The starting design is an antibody Fv that sits against a BrnT family toxin, with CDR-H3 reaching across the target's strands to a helix and the light-chain loops spread over neighbouring strands and loops. All structures and binding effects described here are computed, and none has been measured.

Target sequence: MKSFKIQYDKSKNAANKLKHKGISLAEAEPVFHDECALTLEDNDHDEQRWITLGLDAKGRVLAVAYSYREANVVRIISARLATPSERRAYFQEA

Starting design: VH: QVQLVQSGAEVKKPGASVKVSCKASGYTFTDYTMNWVRQAPGQGLEWMGEIRADDGKTYYDEKFQGRVTMTRDTSISTAYMELSRLRSDDTAVYYCARSRLWSPNIFEYWGQGTTVTVSS VL: DIQMTQSPSFLSASVGDRVTITCRASQSLFPNLAWYQQKPEKAPKRLIYKAKSLQSGVPSRFSGSGSGTEFTLTISSLQPEDFATYYCQQGLSRPYTFGQGTKLEIK

A model of the two together, with the target as the first chain:
């Protein structure tokens, strides 16, 4: 079984912090281990992307944008706090 | 209680069209996505596409692009699937299935199915 | 498109047996995998969502496991009412594809 790998561009960490209330791309990694995460395909871009809502290590609900680089490798593009609407969706069970 | 009630069985000739309805009750129709899934006799499940009830935005499997149209009427909480230029291999049971907007891909509630038979 | 491959296609087992059905995806699924049970002439019924979460009203003998590209559905002690066809389904990318199905028969 191949391990799931999470990547991000280190040069974009500082930009993400400035844009998104101090949140780094590295802080988004725990979201990919959240068993309650919600994922939606994001069709608003030229390349195929996804947004996942999930908890970080501090218990915040983040919205994490990413793409697949390989079948088992994702690259984080951005991370931000979930909006109130997104938080409500996250806490509602199917 | 959530219910999805579909229109009755249809028999069609090749080249015709069919329009199947799915009437929803027991929930706020515009908060969800309606999916259409078909199953040919003795075969597996095949997702055809979806429509978001709030704004009517659709996504279709490329296999059906150009032949399928999905619509909804929010005033009567009803979704529709129309498949045109029917062929004998379109013979199947057609299901509607509800999903959440943030999990549009996971179908908790299904209609009873509508049998469509295409024969000369 | 994400290809979903189930194994086995057919499974014959006795009441009380532990049964495992495997589903492999051509791309990592996080955690957008569901399992459905379908009995003859009935609509599918969701058993498991998000790979491991049991649908309300589904008996606890059903469980899901796995991550990444490989997932399993387990029935810990097979009952006569579990005779059915089982499907996995990926929900990561459109079109949302199903495995080809596993028909479970009672010996």
């Amino acid at each position: 079984m191949k391990s799931f790998k999470i990547q991000y561009d280190k040069s974009k960490n500082a930009a993400n912090k400035l844009k998104h209330k101090g949140i780094s791309l590295a802080e988004a990694e725990p979201v990919f281990h959240d068993e309650c995460a919600l994922t939606l395909e994001d069709n608003d871009h030229d390349e195929q992307r996804w947004i996942t809502l999930g908890l970080d290590a501090k218990g915040r609900v983040l919205a994490v944008a990413y793409s697949y680089r390989e079948a088992n490798v994702v690259r984080i593009i951005s991370a931000r706090l979930a909006t109130p609407s997104e938080r409500r969706a996250y806490f509602q069970e199917a | 209680q959530v219910q999805l009630v579909q229109s009755g069985a249809e028999v069609k000739k090749p080249g015709a069209s069919v329009k199947v309805s799915c009437k929803a009750s027991g929930y706020t129709f515009t908060d969800y996505t309606m999916n259409w899934v078909r199953q040919a006799p003795g075969q597996g499940l095949e997702w055809m596409g979806e429509i978001r009830a709030d704004d009517g935005k659709t996504y279709y499997d490329e296999k059906f692009q150009g032949r399928v149209t999905m619509t909804r009427d929010t005033s009567i909480s009803t979704a529709y699937m129309e498949l045109s230029r029917l062929r004998s291999d379109d013979t199947a049971v057609y299901y509607c299935a509800r999903s959440r907007l943030w999990s549009p891909n996971i179908f908790e509630y299904w209609g009873q199915g509508t049998t469509v038979t295409v024969s000369s | 498109d994400i290809q979903m491959t189930q194994s086995p296609s057919f499974l014959s087992a006795s009441v009380g047996d532990r049964v495992t059905i495997t589903c492999r995806a051509s791309q990592s699924l996080f955690p957008n995998l569901a399992w459905y049970q379908q009995k003859p002439e009935k609509a599918p019924k969701r058993l498991i969502y998000k790979a491991k979460s049991l649908q309300s009203g589904v008996p606890s003998r059903f469980s899901g496991s796995g991550s990444g590209t490989e997932f399993t559905l387990t029935i810990s002690s097979l009952q006569p009412e579990d005779f059915a066809t089982y499907y996995c389904q990926q929900g990561l990318s459109r079109p949302y594809t199903f495995g080809q199905g596993t028909k479970l028969e009672i010996k």

Numbering is sequential along each chain. Binder residues carry VH or VL, and residues without a chain label belong to the target. In CDR-H3, VH Trp102 lies against Leu38, Leu40, Ile51, Leu53, Glu86 and Ala89, flanked by VH Arg100 on Glu93 and VH Pro104 on Leu40. CDR-L1 meets Phe4, Phe32, Tyr68 and Ala71, CDR-L2 reaches Glu35 and Cys36, and CDR-L3 covers Glu41, Gln48 and Trp50. Each variant is built on the best design so far, called the template, and compared with it.

What VL Leu92→Ile + VL Arg94→Thr produces is far weaker predicted binding. In the template's CDR-L3, VL Leu92 rests on Trp50 and Tyr68 and VL Arg94 forms a salt bridge with Glu41, while their backbones hydrogen-bond to Trp50 and Glu41 respectively. The variant has no reliable modelled pose. Losing the charge pair could be responsible, as could fitting two β-branched residues into the loop. The template stays.

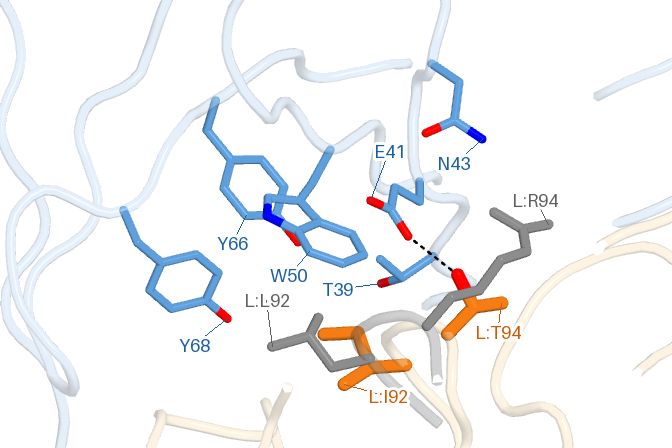
VL Leu92→Ile + VL Arg94→Thr near target Glu41, Trp50 and Tyr68, with old side chains in gray, new ones in orange and target residues in blue. Dashes in these pictures mark polar contacts in a single prediction; only those that persist from model to model count as bonds in the text.

Evaluated next is VL Leu92→Glu + VL Arg94→Gln. This binder is predicted to bind much more weakly than the template, and it cannot be placed on the target with confidence. Glutamate puts a charge where leucine meets two aromatic rings, and neutral glutamine cannot form the salt bridge with Glu41. Either is a plausible cost, and neither mutation is kept.

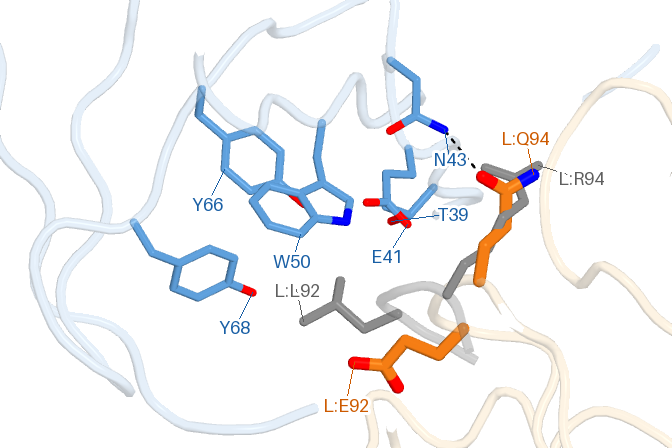
VL Leu92→Glu + VL Arg94→Gln beside target Glu41, Asn43, Trp50 and Tyr68.

Computed affinity following VL Gln27→Tyr + VL Lys50→Val turns out about the same. In CDR-L1, the tyrosine lies against Tyr68 and Ala71 just as the glutamine does. In CDR-L2, valine gives up the lysine's hydrogen bond to the Cys36 backbone and finds no lasting contact, while VL Lys52 gains packing against Glu35. That hydrogen bond seems dispensable, unless the other changes offset its loss. The template is retained.

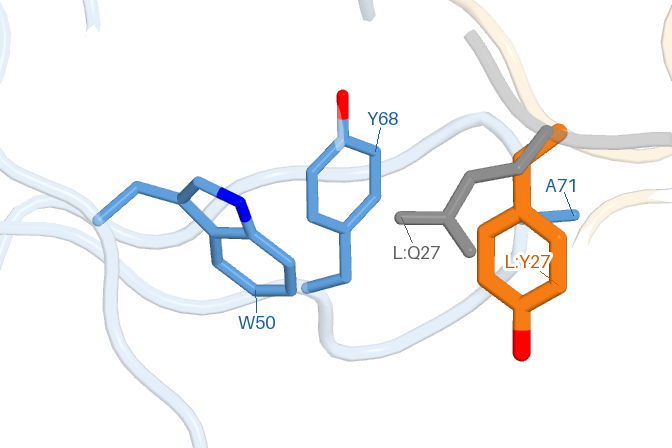
VL Gln27→Tyr with target Trp50, Tyr68 and Ala71.

For VH Ser103→Asn + VH Glu108→Tyr, the predicted effect on binding is essentially nil. Both positions are in CDR-H3. Asparagine settles against Leu38, which the serine only grazes, and VH position 108 makes no steady contact with either side chain. VH Arg98 also gains a hydrogen bond to the Ala94 backbone. The added contacts bring no evident benefit, and the pair is set aside.

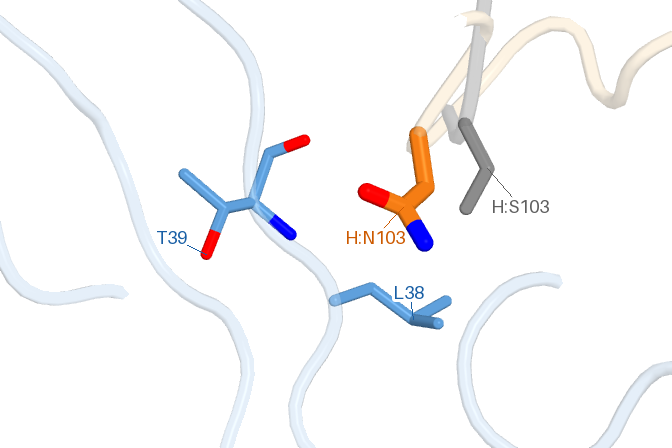
VH Ser103→Asn next to target Leu38 and Thr39.

Following VL Phe30→Arg + VL Ser93→Asn, the modelled complex shows impaired binding. VL Phe30 sits against Phe32, Ala37 and Thr52, whereas the arginine contacts Phe4 instead. Its CDR-L1 neighbours also loosen: VL Gln27 leaves Tyr68, and VL Ser28 loses both its Phe4 contact and its backbone hydrogen bond to Tyr68. In CDR-L3, asparagine drops the serine's hydrogen bond to Gln48 and merely brushes the surface. With both loops disturbed, the cost cannot be assigned to one mutation, and both are dropped.

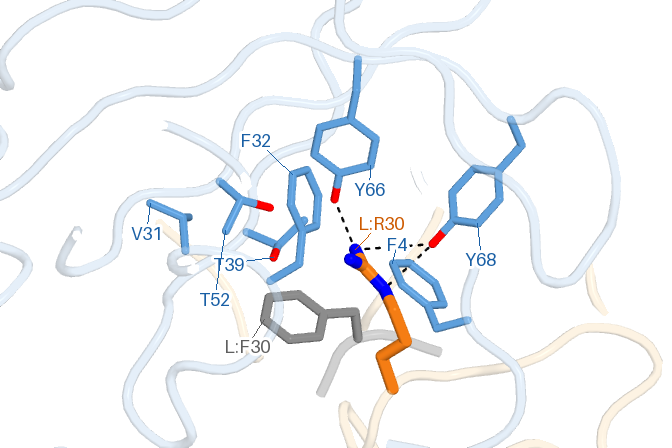
VL Phe30→Arg among target Phe4, Phe32, Thr52 and Tyr68.

Introducing VL Phe30→Trp leaves predicted affinity about where it is. The larger ring keeps Phe32 and trades Ala37 and Thr52 for His33, Asp34 and Glu35. The site appears to accept either aromatic side chain without rewarding extra size, so the template keeps phenylalanine.

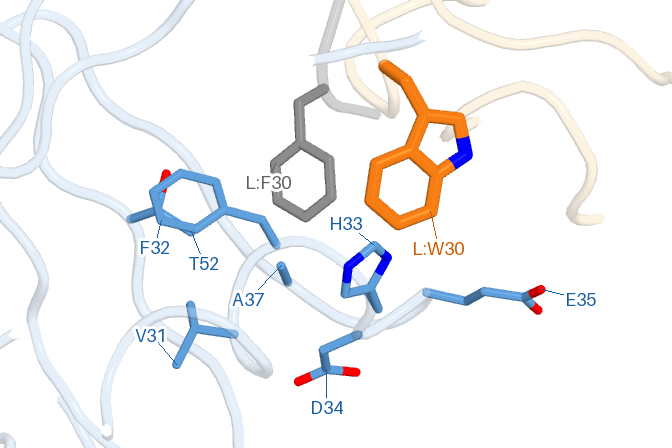
VL Phe30→Trp alongside target Phe32, His33, Asp34 and Glu35.

VH Arg100→His + VH Trp102→Met produces far weaker computed binding. In the template, the arginine leans on Glu93 and the tryptophan covers the largely hydrophobic patch around Leu38, Leu40, Ile51 and Leu53. No dependable pose emerges for the variant, which is discarded. A thin, flexible methionine may cover that patch poorly compared with a broad indole, although this pair alone cannot separate the two mutations.

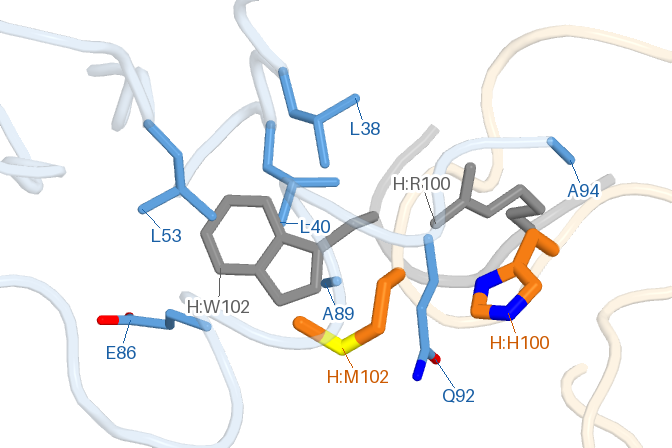
VH Arg100→His + VH Trp102→Met with target Leu38, Leu40, Leu53, Glu86 and Ala89.

With VL Gln27→Arg, the binder is expected to bind about as strongly as the template. Arginine lies against Tyr68 and Ala71, as glutamine and tyrosine do. All three may offer much the same nonpolar contact despite their different end groups. The mutation is not carried forward.

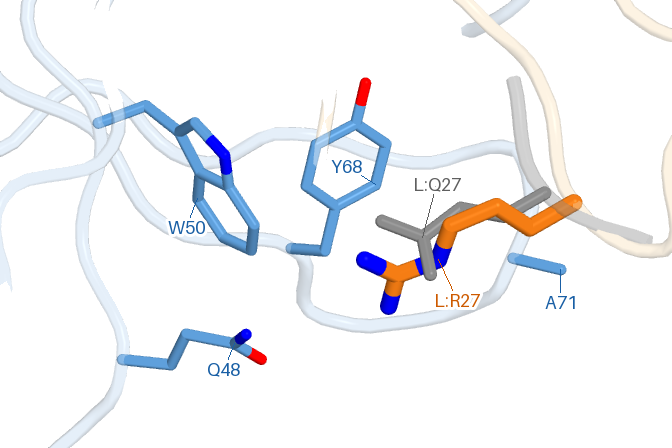
VL Gln27→Arg near target Gln48, Trp50, Tyr68 and Ala71.

Predicted affinity after VH Arg100→Thr + VH Trp102→Leu turns out much lower. The pose is too uncertain to show what becomes of the contacts with Glu93 and the hydrophobic patch. Leucine, like methionine, is nonpolar but smaller than tryptophan, which suggests that hydrophobicity alone is insufficient at VH position 102, though VH position 100 again changes alongside it. The template stands.

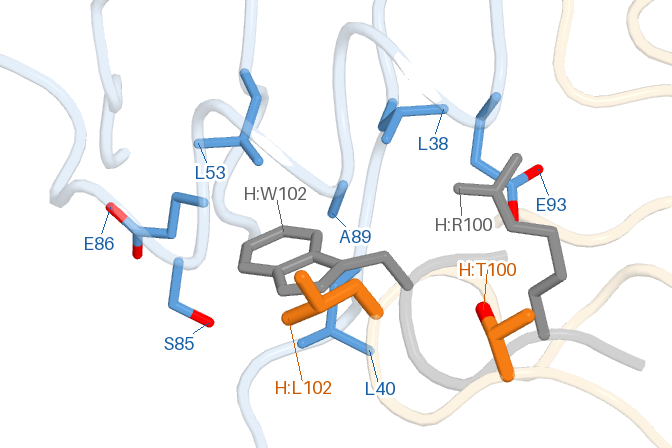
VH Arg100→Thr + VH Trp102→Leu with target Leu38, Leu40, Leu53, Ala89 and Glu93.

For VH Arg100→Asn + VL Lys50→Trp, the computed effect on binding is unfavorable. The mutations replace the arginine resting on Glu93 and the lysine bonded to the Cys36 backbone, and the new contacts cannot be modelled reliably. Removing positive charges near Glu35 and Glu93 might hurt, or tryptophan might be too bulky where valine is tolerated. Neither mutation is kept.

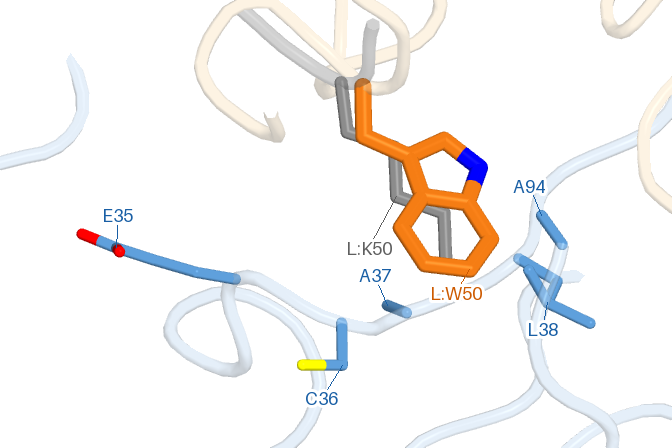
VL Lys50→Trp beside target Glu35, Cys36, Ala37 and Leu38.

Following VH Pro104→Tyr + VL Ser93→His, the complex shows severely impaired predicted binding. The template's proline touches Leu40 and its serine hydrogen-bonds to Gln48. Both compact residues give way to larger aromatic ones, so crowding is a reasonable guess, but there is no trustworthy pose to check it against. The variant is dropped.

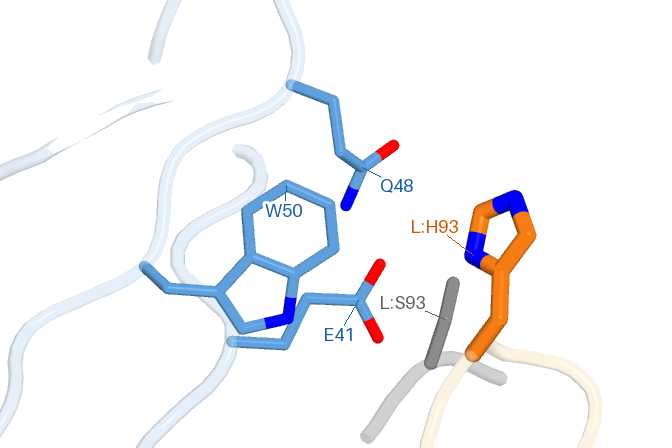
VL Ser93→His with target Glu41, Gln48 and Trp50.

Introducing VH Arg100→His alone leaves modelled affinity roughly unchanged. Histidine keeps the packing against Glu93 and adds a hydrogen bond to it, and VL Arg94 gains one to the Glu41 backbone. The template stays, but the result clarifies an earlier one: since this histidine is tolerated, the large loss when it accompanies VH Trp102→Met points to removal of the tryptophan.

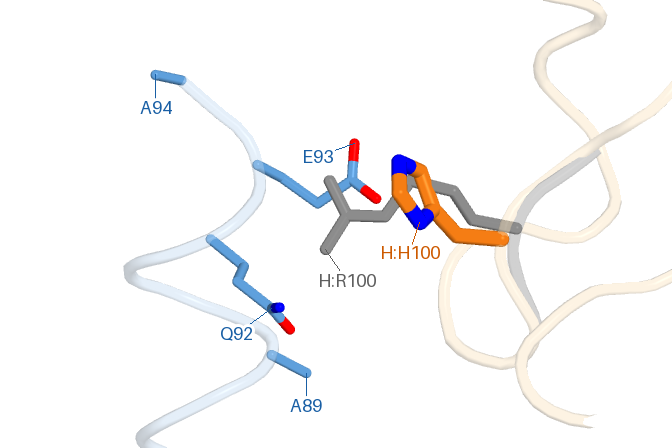
VH Arg100→His near target Ala89, Gln92, Glu93 and Ala94.

What VL Asn32→Ser produces is essentially unaltered predicted binding. Both side chains only skim Thr39 from CDR-L1, so exchanging one small polar residue for another probably has little to act on. The template keeps asparagine.

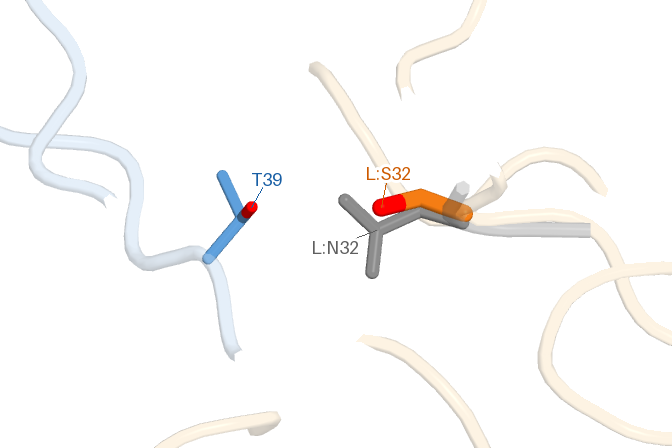
VL Asn32→Ser opposite target Thr39.

Evaluated next is VH Arg100→Thr + VL Ser28→Trp. This binder is predicted to bind far more strongly than the template. VL Trp28 preserves the serine's backbone hydrogen bonds to Tyr68 and Ala71 and its contact with Phe4, and it now also reaches Asn72. VH Thr100 hydrogen-bonds to Glu93, where arginine simply rests against it. A broad ring on an already anchored backbone and a short hydroxyl donor facing an acidic residue could both contribute, and their shares are not separated. The variant becomes the template.

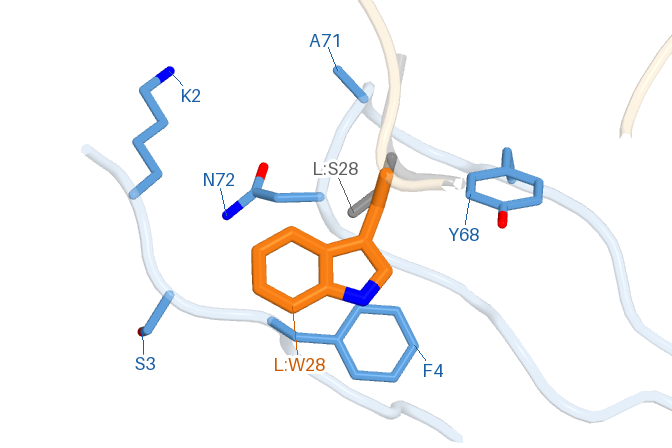
VL Ser28→Trp among target Phe4, Tyr68, Ala71 and Asn72.

Computed affinity following VH Pro104→Thr + VL Gln27→Ile turns out higher. Threonine exchanges the proline's Leu40 contact for Leu38 and hydrogen-bonds to the Thr39 backbone. CDR-H3 resettles around it: VH Ser103 pairs backbone to backbone with Thr39, VH Leu101 meets Leu40, and VH Trp102 gains Thr39 while leaving Glu86 and Ala89. Removing proline may free the loop to align with this target strand. VL Ile27 may help too, since it touches Tyr68 and Ala71 where the template's glutamine now reaches only Tyr68. Both mutations enter the template.

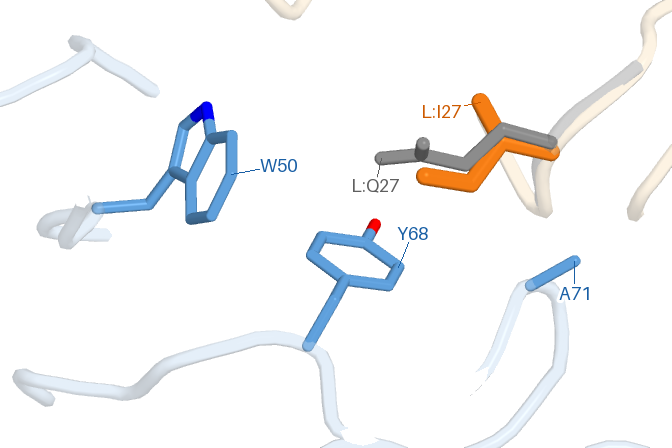
VL Gln27→Ile with target Trp50, Tyr68 and Ala71.

For VH Thr100→Gln, the predicted effect on binding is unfavorable. Threonine both hydrogen-bonds to Glu93 and packs against it, whereas glutamine hardly engages it. VH Asn105 loses its bond to the Glu93 backbone, VH Leu101 leaves Leu40 and VL Phe30 leaves Glu35. New contacts of VH Trp102 with Glu86, and of VL Phe30 with Phe4 and Phe32, apparently do not compensate. The placement of the polar group seems to matter more than polarity itself, and threonine stays.

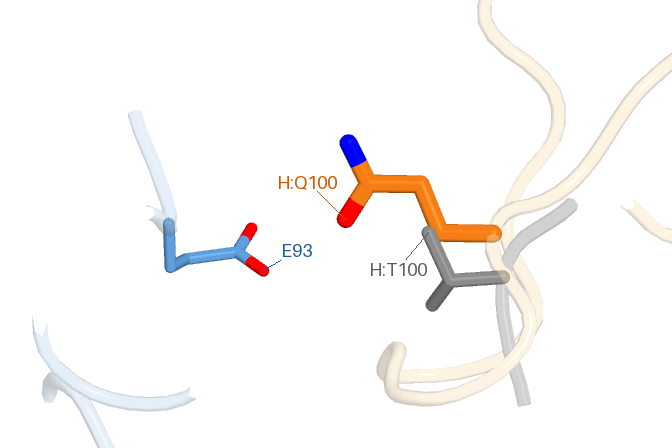
VH Thr100→Gln facing target Glu93.

Following VH Ser103→Trp + VL Asn32→His, the modelled complex shows weaker binding. The tryptophan spreads over Leu38, Thr39, Leu40 and Leu53, and the backbone pairing with Thr39 passes from VH position 103 to VH Thr104. Histidine contacts Ala37, Leu38 and Thr39 and hydrogen-bonds to the last, which asparagine only skims. However, VH Trp102 loses Leu38 and Thr39, and VH Leu101 loses Leu40. The new rings may be competing for a surface that is already well occupied. Neither is kept.

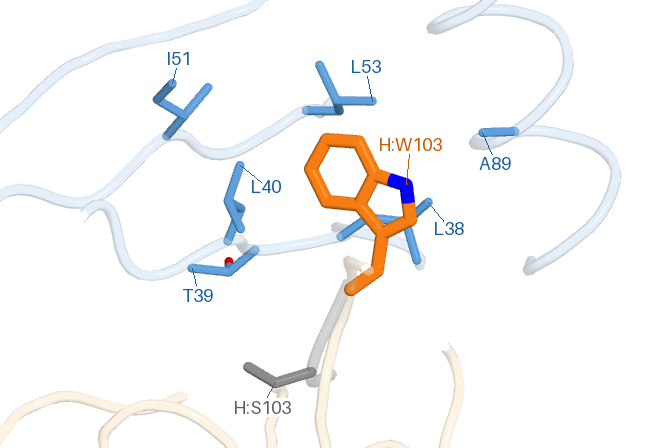
VH Ser103→Trp with target Leu38, Thr39, Leu40 and Leu53.

Introducing VL Pro31→Asn raises predicted affinity. Proline rests against Ala37, while asparagine hydrogen-bonds to the backbone of both Glu35 and Ala37. Elsewhere in CDR-L1, VL Trp28 gains Lys2 and VL Phe30 moves from Glu35 to Phe4 and Phe32, while in CDR-H3 VH Leu101 loses Leu40. The gain plausibly comes from an amide that can satisfy exposed backbone groups in the target loop, which proline's side chain cannot do. The mutation is kept.

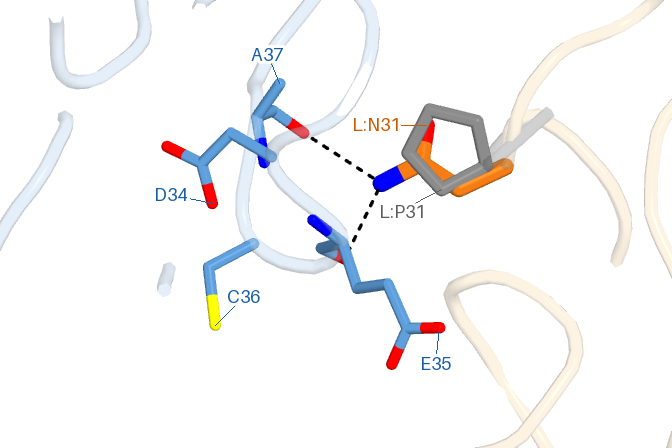
VL Pro31→Asn alongside target Asp34, Glu35, Cys36 and Ala37.

The best design overall carries VH Arg100→Thr + VH Pro104→Thr + VL Gln27→Ile + VL Ser28→Trp + VL Pro31→Asn. It is predicted to bind far better than the starting design, and its interface is modelled with confidence.

Final design: VH: QVQLVQSGAEVKKPGASVKVSCKASGYTFTDYTMNWVRQAPGQGLEWMGEIRADDGKTYYDEKFQGRVTMTRDTSISTAYMELSRLRSDDTAVYYCARSTLWSTNIFEYWGQGTTVTVSS VL: DIQMTQSPSFLSASVGDRVTITCRASIWLFNNLAWYQQKPEKAPKRLIYKAKSLQSGVPSRFSGSGSGTEFTLTISSLQPEDFATYYCQQGLSRPYTFGQGTKLEIK

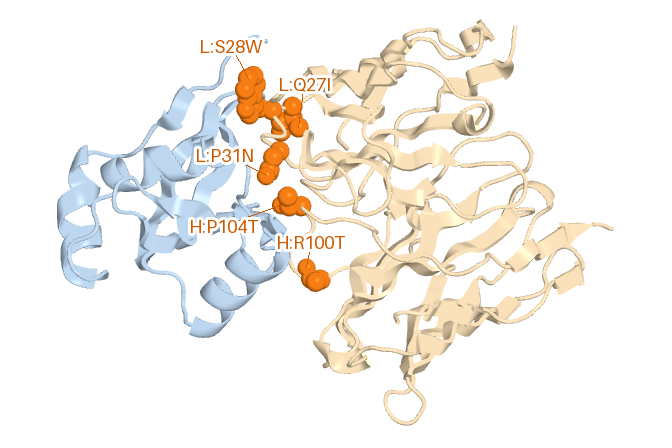
The whole final complex, with the target in pale blue, the binder in pale orange and side chains that differ from the start as orange spheres.

In CDR-H3, the predictions favor tryptophan at VH 102, covering the target's Leu38, Leu40, Ile51 and Leu53, with small polar residues around it. Threonine at VH 100 bonds to Glu93, and serine at VH 103 and threonine at VH 104 bond to the Thr39 backbone. In CDR-L1, they favor tryptophan at VL 28 against the target's N-terminal residues and Asn72, an aromatic ring at VL 30 against Phe32, and asparagine at VL 31 for the backbone of Glu35 and Ala37. VL 27 accepts varied side chains, with isoleucine in the best design. The support for VL Ile27, VL Trp28 and VH Thr104 comes only from paired mutations, as does the case for keeping CDR-L3 intact: leucine at VL 92 on Trp50 and Tyr68, serine at VL 93 by Gln48, and arginine at VL 94 paired with Glu41.

The predictions disfavor smaller aliphatic replacements for VH Trp102, glutamine at VH 100, and replacing VL Leu92 and VL Arg94 together. Pairs that put arginine at VL 30, or bulky rings at VH 103, VH 104, VL 32, VL 50 or VL 93, also fare worse. Extra contact alone does not ensure better predicted binding, and it appears most useful when the existing hydrophobic packing and backbone hydrogen bonds are largely preserved.